The target is the response regulatory protein Rrp-1 from an unclassified Marinomonas.

Target sequence: MKNNQKVLIIDDDKNSLQILGNFLRDEFEISCAQTGIQGIRKAELYQPDLILLDLLMPYMSGLDTLSQLKKISATKHIPILILYSDTYRKEAYLAIEKGAYDCIRKPFDYLVIETRVKNALNPPAKFNIEESKITIP

Starting binder: GEEYEFLLNVPPSHAEKYERLRREVEKLAKKLDKELKKKYGSAVKKISSMGNPNALQSTMFVEVDGPEKTMEQIRREAYEEAKKAAARVA

Modelled complex:
Amino acid sequence: MKNNQKVLIIDDDKNSLQILGNFLRDEFEISCAQTGIQGIRKAELYQPDLILLDLLMPYMSGLDTLSQLKKISATKHIPILILYSDTYRKEAYLAIEKGAYDCIRKPFDYLVIETRVKNALNPPAKFNIEESKITIP
Amino acid sequence: GEEYEFLLNVPPSHAEKYERLRREVEKLAKKLDKELKKKYGSAVKKISSMGNPNALQSTMFVEVDGPEKTMEQIRREAYEEAKKAAARVA
């Protein structure tokens, strides 16, 4: 079923943008940004219903981008899901304190991303438990 | 090794129950960390929790490293305990 909800993906890695877009394009309208600055501009113009934001980006980090989005009146209400690698778990928890809706640990598959995005856009109507698994080398 | 994540969600209509759920999951994680380490030894690396009030969600993390059948049994036991904790709050 086609969904009219809009997702902005902010990540400097073109492969990551393609992977995340492939996970979500069947159900959501997708827009992409490769920098924090471009992401903030697109968030203001595009007015997405949700933002996926990579934590590690050059120049303007995911934490800086998050902080700016939460200061801007037009974008502060948009749920932001942070994508992070385990070595930056502390920074991801700081993102929650700064207003991020959720943090999603890499690596992930499409089911994890789809579920977390859907939960942020349409919070569960009942108590439930969701399970995921990460392989640790 | 593997890390299982159990995300326990509180619906917005019962948002007032979130803090109780967070506390129950925190207590459960501490209890299971002791009990499952005793039962399964070094296969249990760490069991912990994190609250996310923005999403009305409490997560229990179960980090394991051992034989695949042992890790799966630990996962099942942790899941069943998480279900019991959620039921007490719901």

All structures and effects on binding here come from a model's predictions, and none is measured.

## Step 1

G1M with M50F is a probable improvement. Binder M1 keeps the backbone hydrogen bond to target I136 and adds side-chain packing against it, while F50 extends from target Y93 to I96. Both plausibly bury more hydrophobic surface, though neither is tested alone. The pair becomes the current lead.

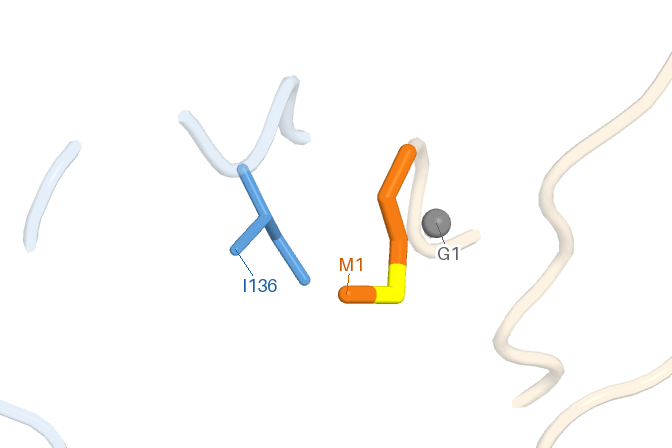
G1M beside target I136, with the old side chain gray, the new one orange and target residues blue. Each close-up shows one of several predicted models, with close polar atoms joined by dashes; some don't hold up in repeat predictions, and the text doesn't count them.

## Step 2

For Y4M, F50V and A82G, the computed call is weaker binding than the current lead. M4 only grazes target K133, which the tyrosine lay against, and V50 keeps target Y93 but loses I96. Glycine at 82 may also loosen the binder's second helix.

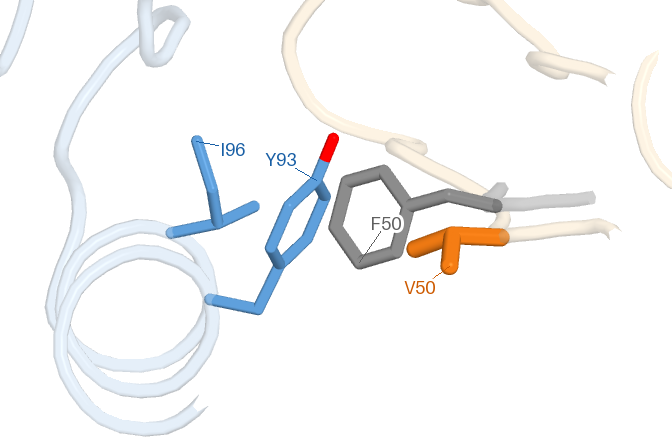
F50V with target Y93 and I96.

## Step 3

The E2V, L7T, N9T form is predicted to grip less tightly. V2 gives up a salt bridge to target K133, and T7 keeps its backbone hydrogen bond but loses leucine's packing on target R116 and E130. T9 preserves the asparagine's contacts, so the visible losses lie at binder positions 2 and 7.

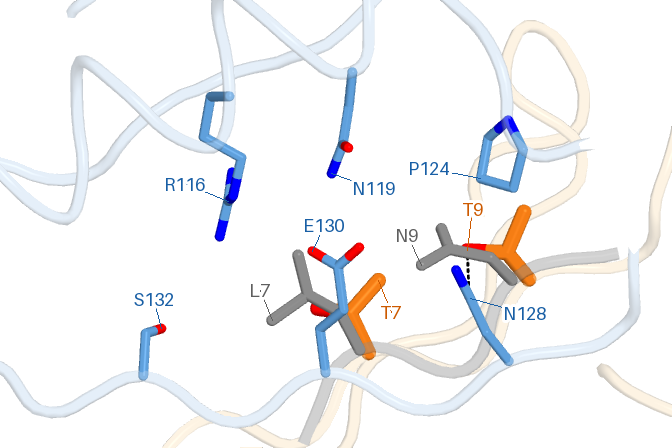
N9T and L7T near target R116, P124, N128 and E130.

## Step 4

Under E2V and A86M, predicted binding is preserved. V2 again lies against target K133 without the salt bridge, while M86 reaches target F127, N128 and I129, where alanine only brushed I129. The changes may cancel, or both may matter little. The current lead stays.

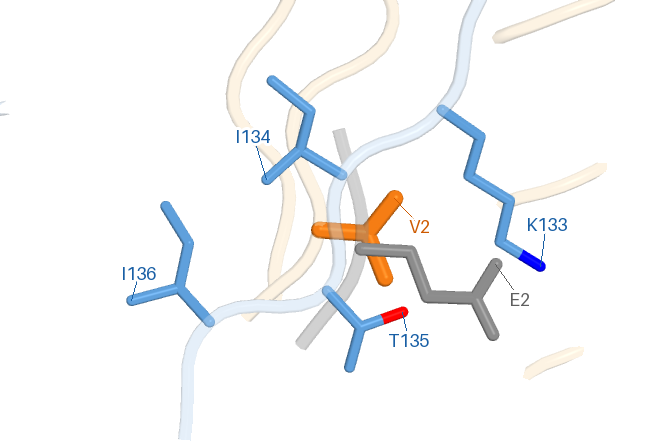
E2V beside target K133 to I136.

## Step 5

K17S with N52Y is a probable impairment, and a large one: the model no longer places the binder confidently. In the current lead, K17 rests on target F127, while N52 touches target I96 and hydrogen-bonds to the Y101 backbone. Serine may be too short for the first job and tyrosine too bulky for the second.

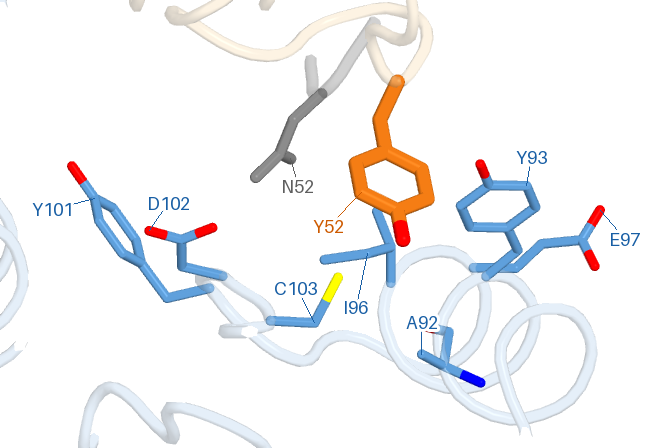
N52Y laid onto the earlier pose, near target Y93, I96, Y101 and D102.

## Step 6

For L8T, P11S and Y79W, the computed call is much weaker binding. T8 still touches target I129 and W79 widens its contact to target E130 and E131, but both S11 and binder H14 lose target F127. Proline may shape the loop that holds this ring.

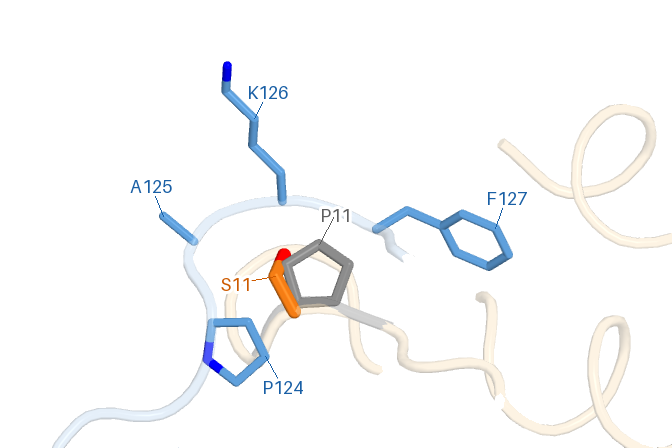
P11S beside target P124 to F127.

## Step 7

The L7H, A55L form is expected to grip far less tightly, and its placement is uncertain. Histidine replaces the leucine lying on target R116 and E130, while a much larger side chain replaces the alanine against target Y101. Either could spoil a close fit.

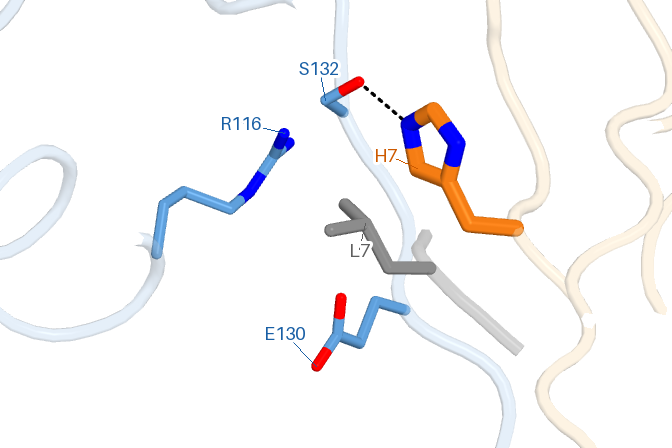
L7H with target R116, E130 and S132.

## Step 8

Under A55V and A82S, predicted binding is badly impaired, again without a reliable pose. Binder position 82 hardly reaches target I129, though serine could weaken its helix. With two enlargements of A55 now faring poorly, I suspect there is little room beside target Y101.

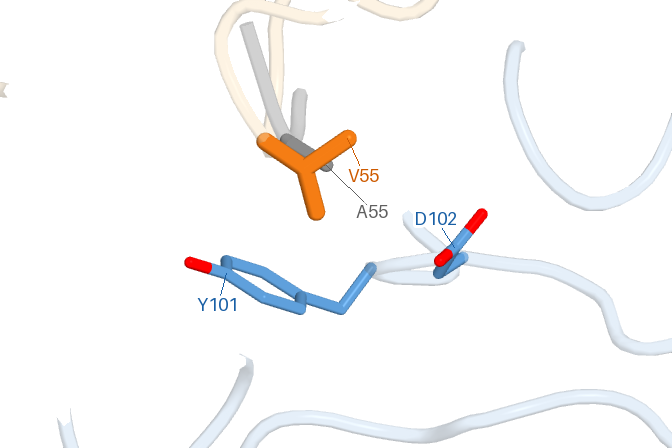
A55V beside target Y101 and D102.

## Step 9

N54R, K83R and V89F together are a probable large impairment. Binder N54 hydrogen-bonds to the target backbone at I96 and A100, whereas R54 keeps only the A100 bond and leans on G99 and Y101. R83 largely leaves target I129. F89 gains target F127, but binder A90 loses it.

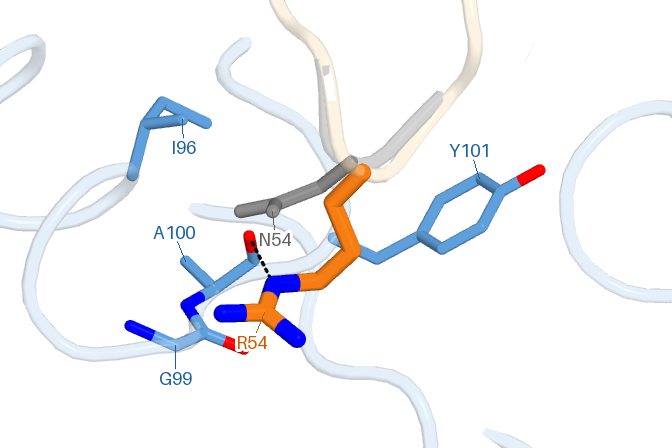
N54R with target I96, G99, A100 and Y101.

## Step 10

For N9I and F50H, the computed call is essentially unchanged. I9 trades a side-chain hydrogen bond to target N128 for packing on E130, keeping the backbone pairing. H50 retains target Y93 but loses I96, so neither lost contact looks indispensable. The current lead stays.

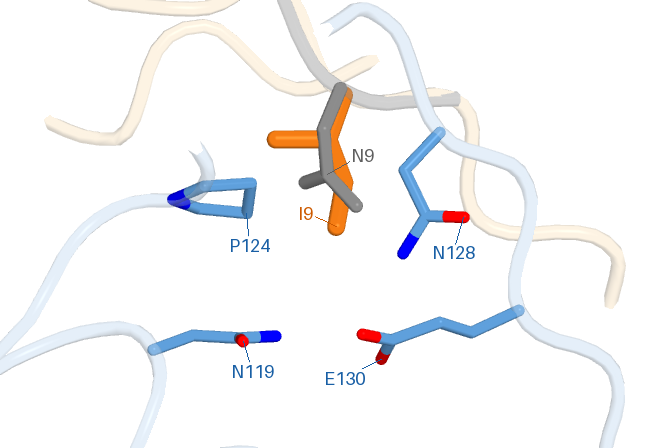
N9I with target N119, P124, N128 and E130.

## Step 11

The Y4D, L7Y form is predicted to hold far less tightly, with no dependable docking. Aspartate removes the ring that lay along target K133, and tyrosine may be too large for leucine's place against target R116 and E130.

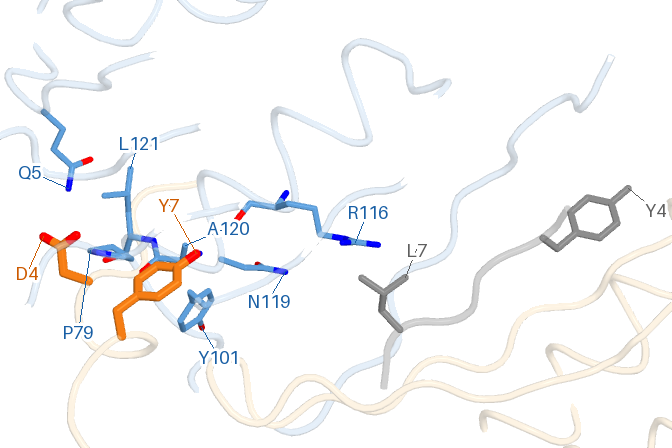
L7Y and Y4D laid onto the earlier pose, with target residues including Y101, R116 and N119.

## Step 12

Under E2V, Q57N and A90Q, predicted binding is improved. N57 hydrogen-bonds to target D102, which glutamine scarcely reached. V2 loses the salt bridge to target K133, and Q90 stays on target F127. Nearby, binder S49 gains a backbone hydrogen bond with target R89, and F50 adds target R89 and C103.

Since E2V has already appeared without benefit, N57 is my favored explanation, but it is not isolated. All three mutations enter the current lead.

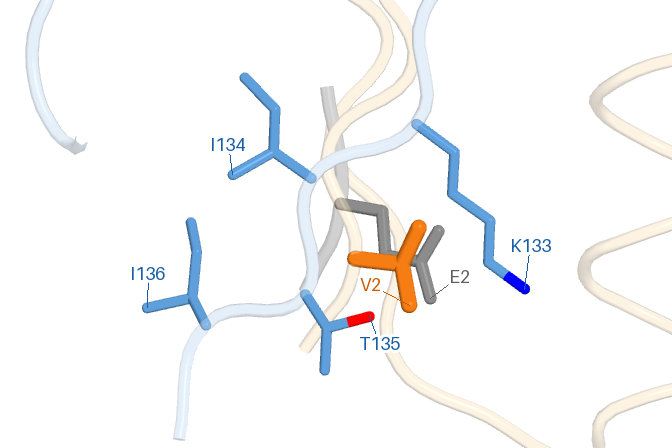
E2V with target K133, I134, T135 and I136.

## Step 13

E3K, L8R and F61Y make a probable severe impairment, leaving the pose unresolved. Binder E3 forms a salt bridge with target R105, so lysine would face a like charge. Arginine also replaces a hydrophobic partner of target I129, and Y61 adds a hydroxyl to the ring against target R105.

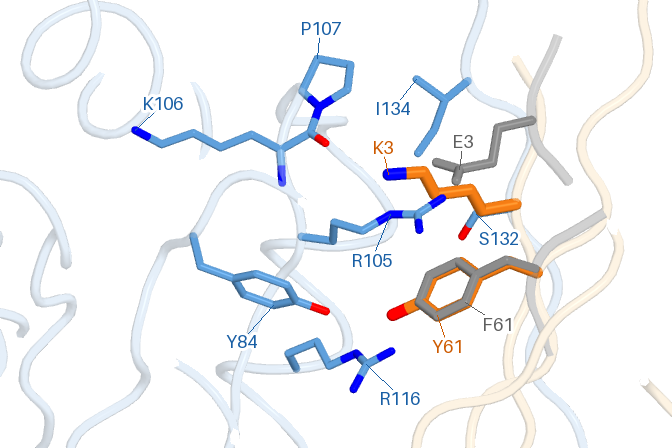
E3K and F61Y laid onto the earlier pose, near target Y84, R105 and I134.

## Step 14

For V2D, L7R and L8Y, the computed call is greatly weakened binding, with no convincing placement. R7 would put positive charge beside target R116, and Y8 needs more room against target I129. Aspartate could pair with target K133, but it suits a strand less well than valine.

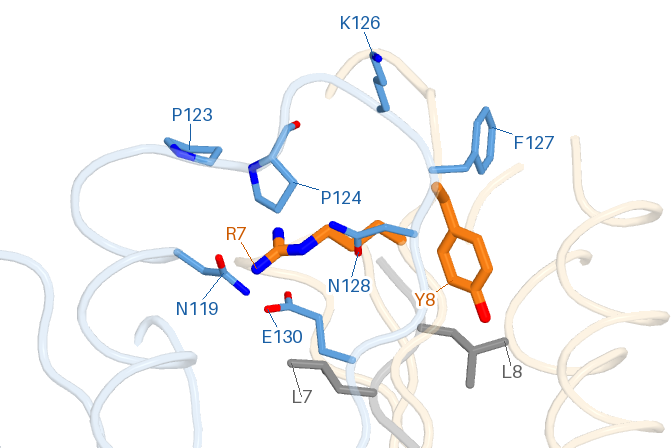
L7R and L8Y laid onto the earlier pose, near target N119, F127, N128 and E130.

## Step 15

The Y4R, N54D, R75L form is expected to grip much less tightly and cannot be placed with confidence. All three look electrostatically awkward. R4 would face target K133, L75 cannot make the salt bridge to target E131, and D54 lacks the amide that can donate hydrogen bonds to the target backbone.

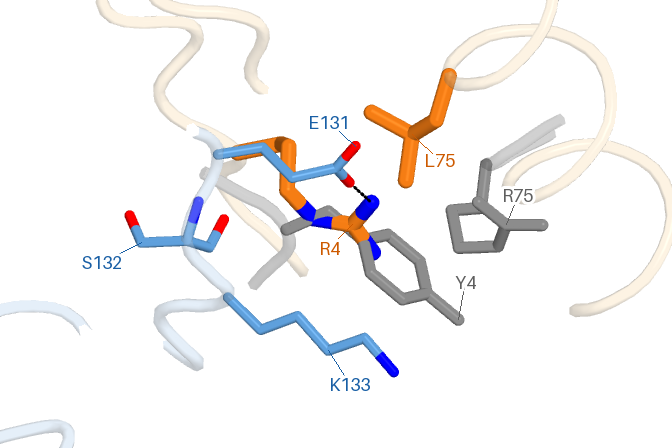
Y4R and R75L beside target E131, S132 and K133.

## Step 16

Under M1R, E5Y and F6H, predicted binding is sharply impaired and the pose is doubtful. Tyrosine cannot replace the salt bridge from binder E5 to target R116, and histidine offers target I129 a more polar ring. Position 1 binds target I136 through its backbone, so arginine's effect is harder to read.

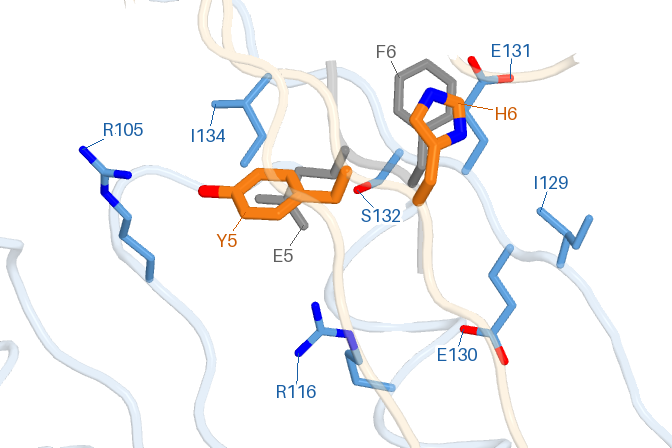
E5Y and F6H with target residues including R116, I129, E131 and I134.

## Step 17

L7V with N54R is a probable impairment. R54 keeps both hydrogen bonds to the target backbone this time, while V7, like threonine earlier, loses the packing on target R116 and E130. That points toward leucine's reach, although binder S49 and F50 also lose their recently gained contacts.

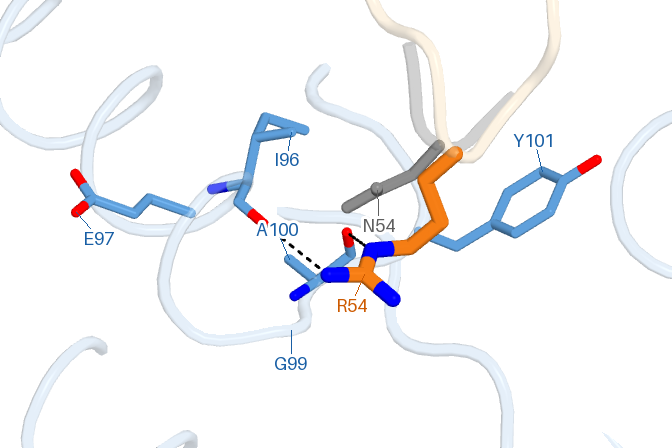
N54R near target I96, E97, G99, A100 and Y101.

## Step 18

For F6Q and A55I, the computed call is far weaker binding, with no settled pose. Glutamine removes the ring covering target I129 and E131. Isoleucine is another enlargement of A55, which now lies against target Y101 and D102, consistent with a cramped site.

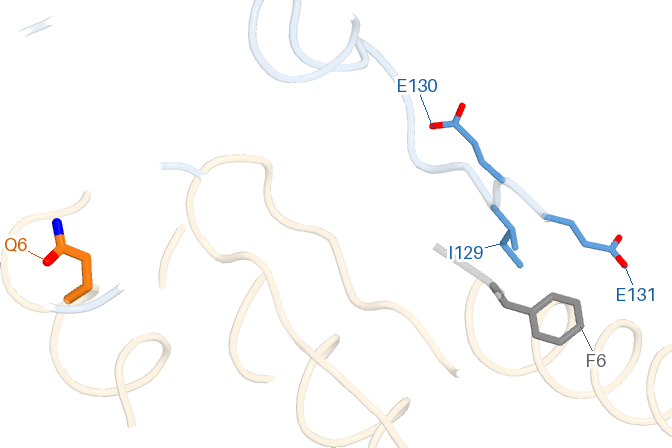
F6Q laid onto the earlier pose, beside target I129, E130 and E131.

## Step 19

The F6L, N9L, Y79E form is predicted to grip far less tightly. L6 and E79 both lose target I129, and E79 brings negative charge close to target E131. L9 swaps side-chain hydrogen bonds for packing, much as isoleucine did in the neutral step 10, so I suspect the other two more.

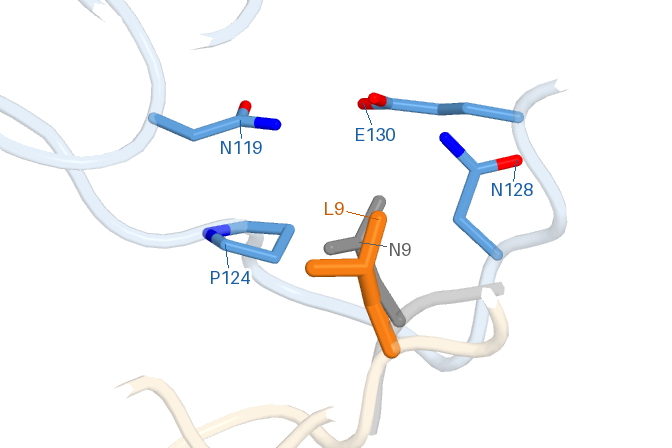
N9L with target N119, P124, N128 and E130.

## What the target wants

The best design comes from step 12 and carries G1M, E2V, M50F, Q57N and A90Q. It is predicted to bind far better than the start, with a confidently modelled interface.

Final binder: MVEYEFLLNVPPSHAEKYERLRREVEKLAKKLDKELKKKYGSAVKKISSFGNPNALNSTMFVEVDGPEKTMEQIRREAYEEAKKAAARVQ

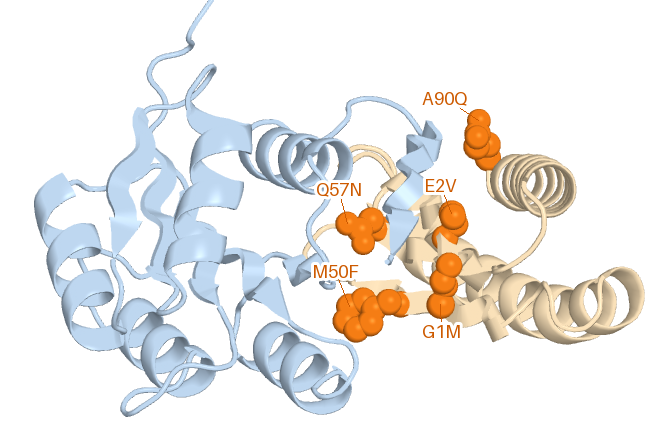
The final complex, with the target pale blue, the binder pale orange and side chains that differ from the start as orange spheres.

Because mutations always came in groups, individual preferences are inferences. The predictions favor a first binder strand whose backbone pairs with target N128 to I136. They favor acidic E3 and E5 facing target R105 and R116, binder R75 facing target E131, and Y4 along target K133. Leucine suits position 7, where every replacement belonged to a weaker design. Binder F6, L8 and Y79 supply hydrophobic cover for target I129, and the P11 loop holds target F127.

At the second patch, the predictions favor a ring at binder position 50 against target Y93, asparagines at 52, 54 and 57 for the target backbone and D102, and a small alanine at 55. Positions 2 and 9 appear more tolerant. The things to avoid are bulk at 52 or 55, shorter or bulkier residues at 7, exposing target I129 or F127, and like charges beside target R105, R116, E131 or K133.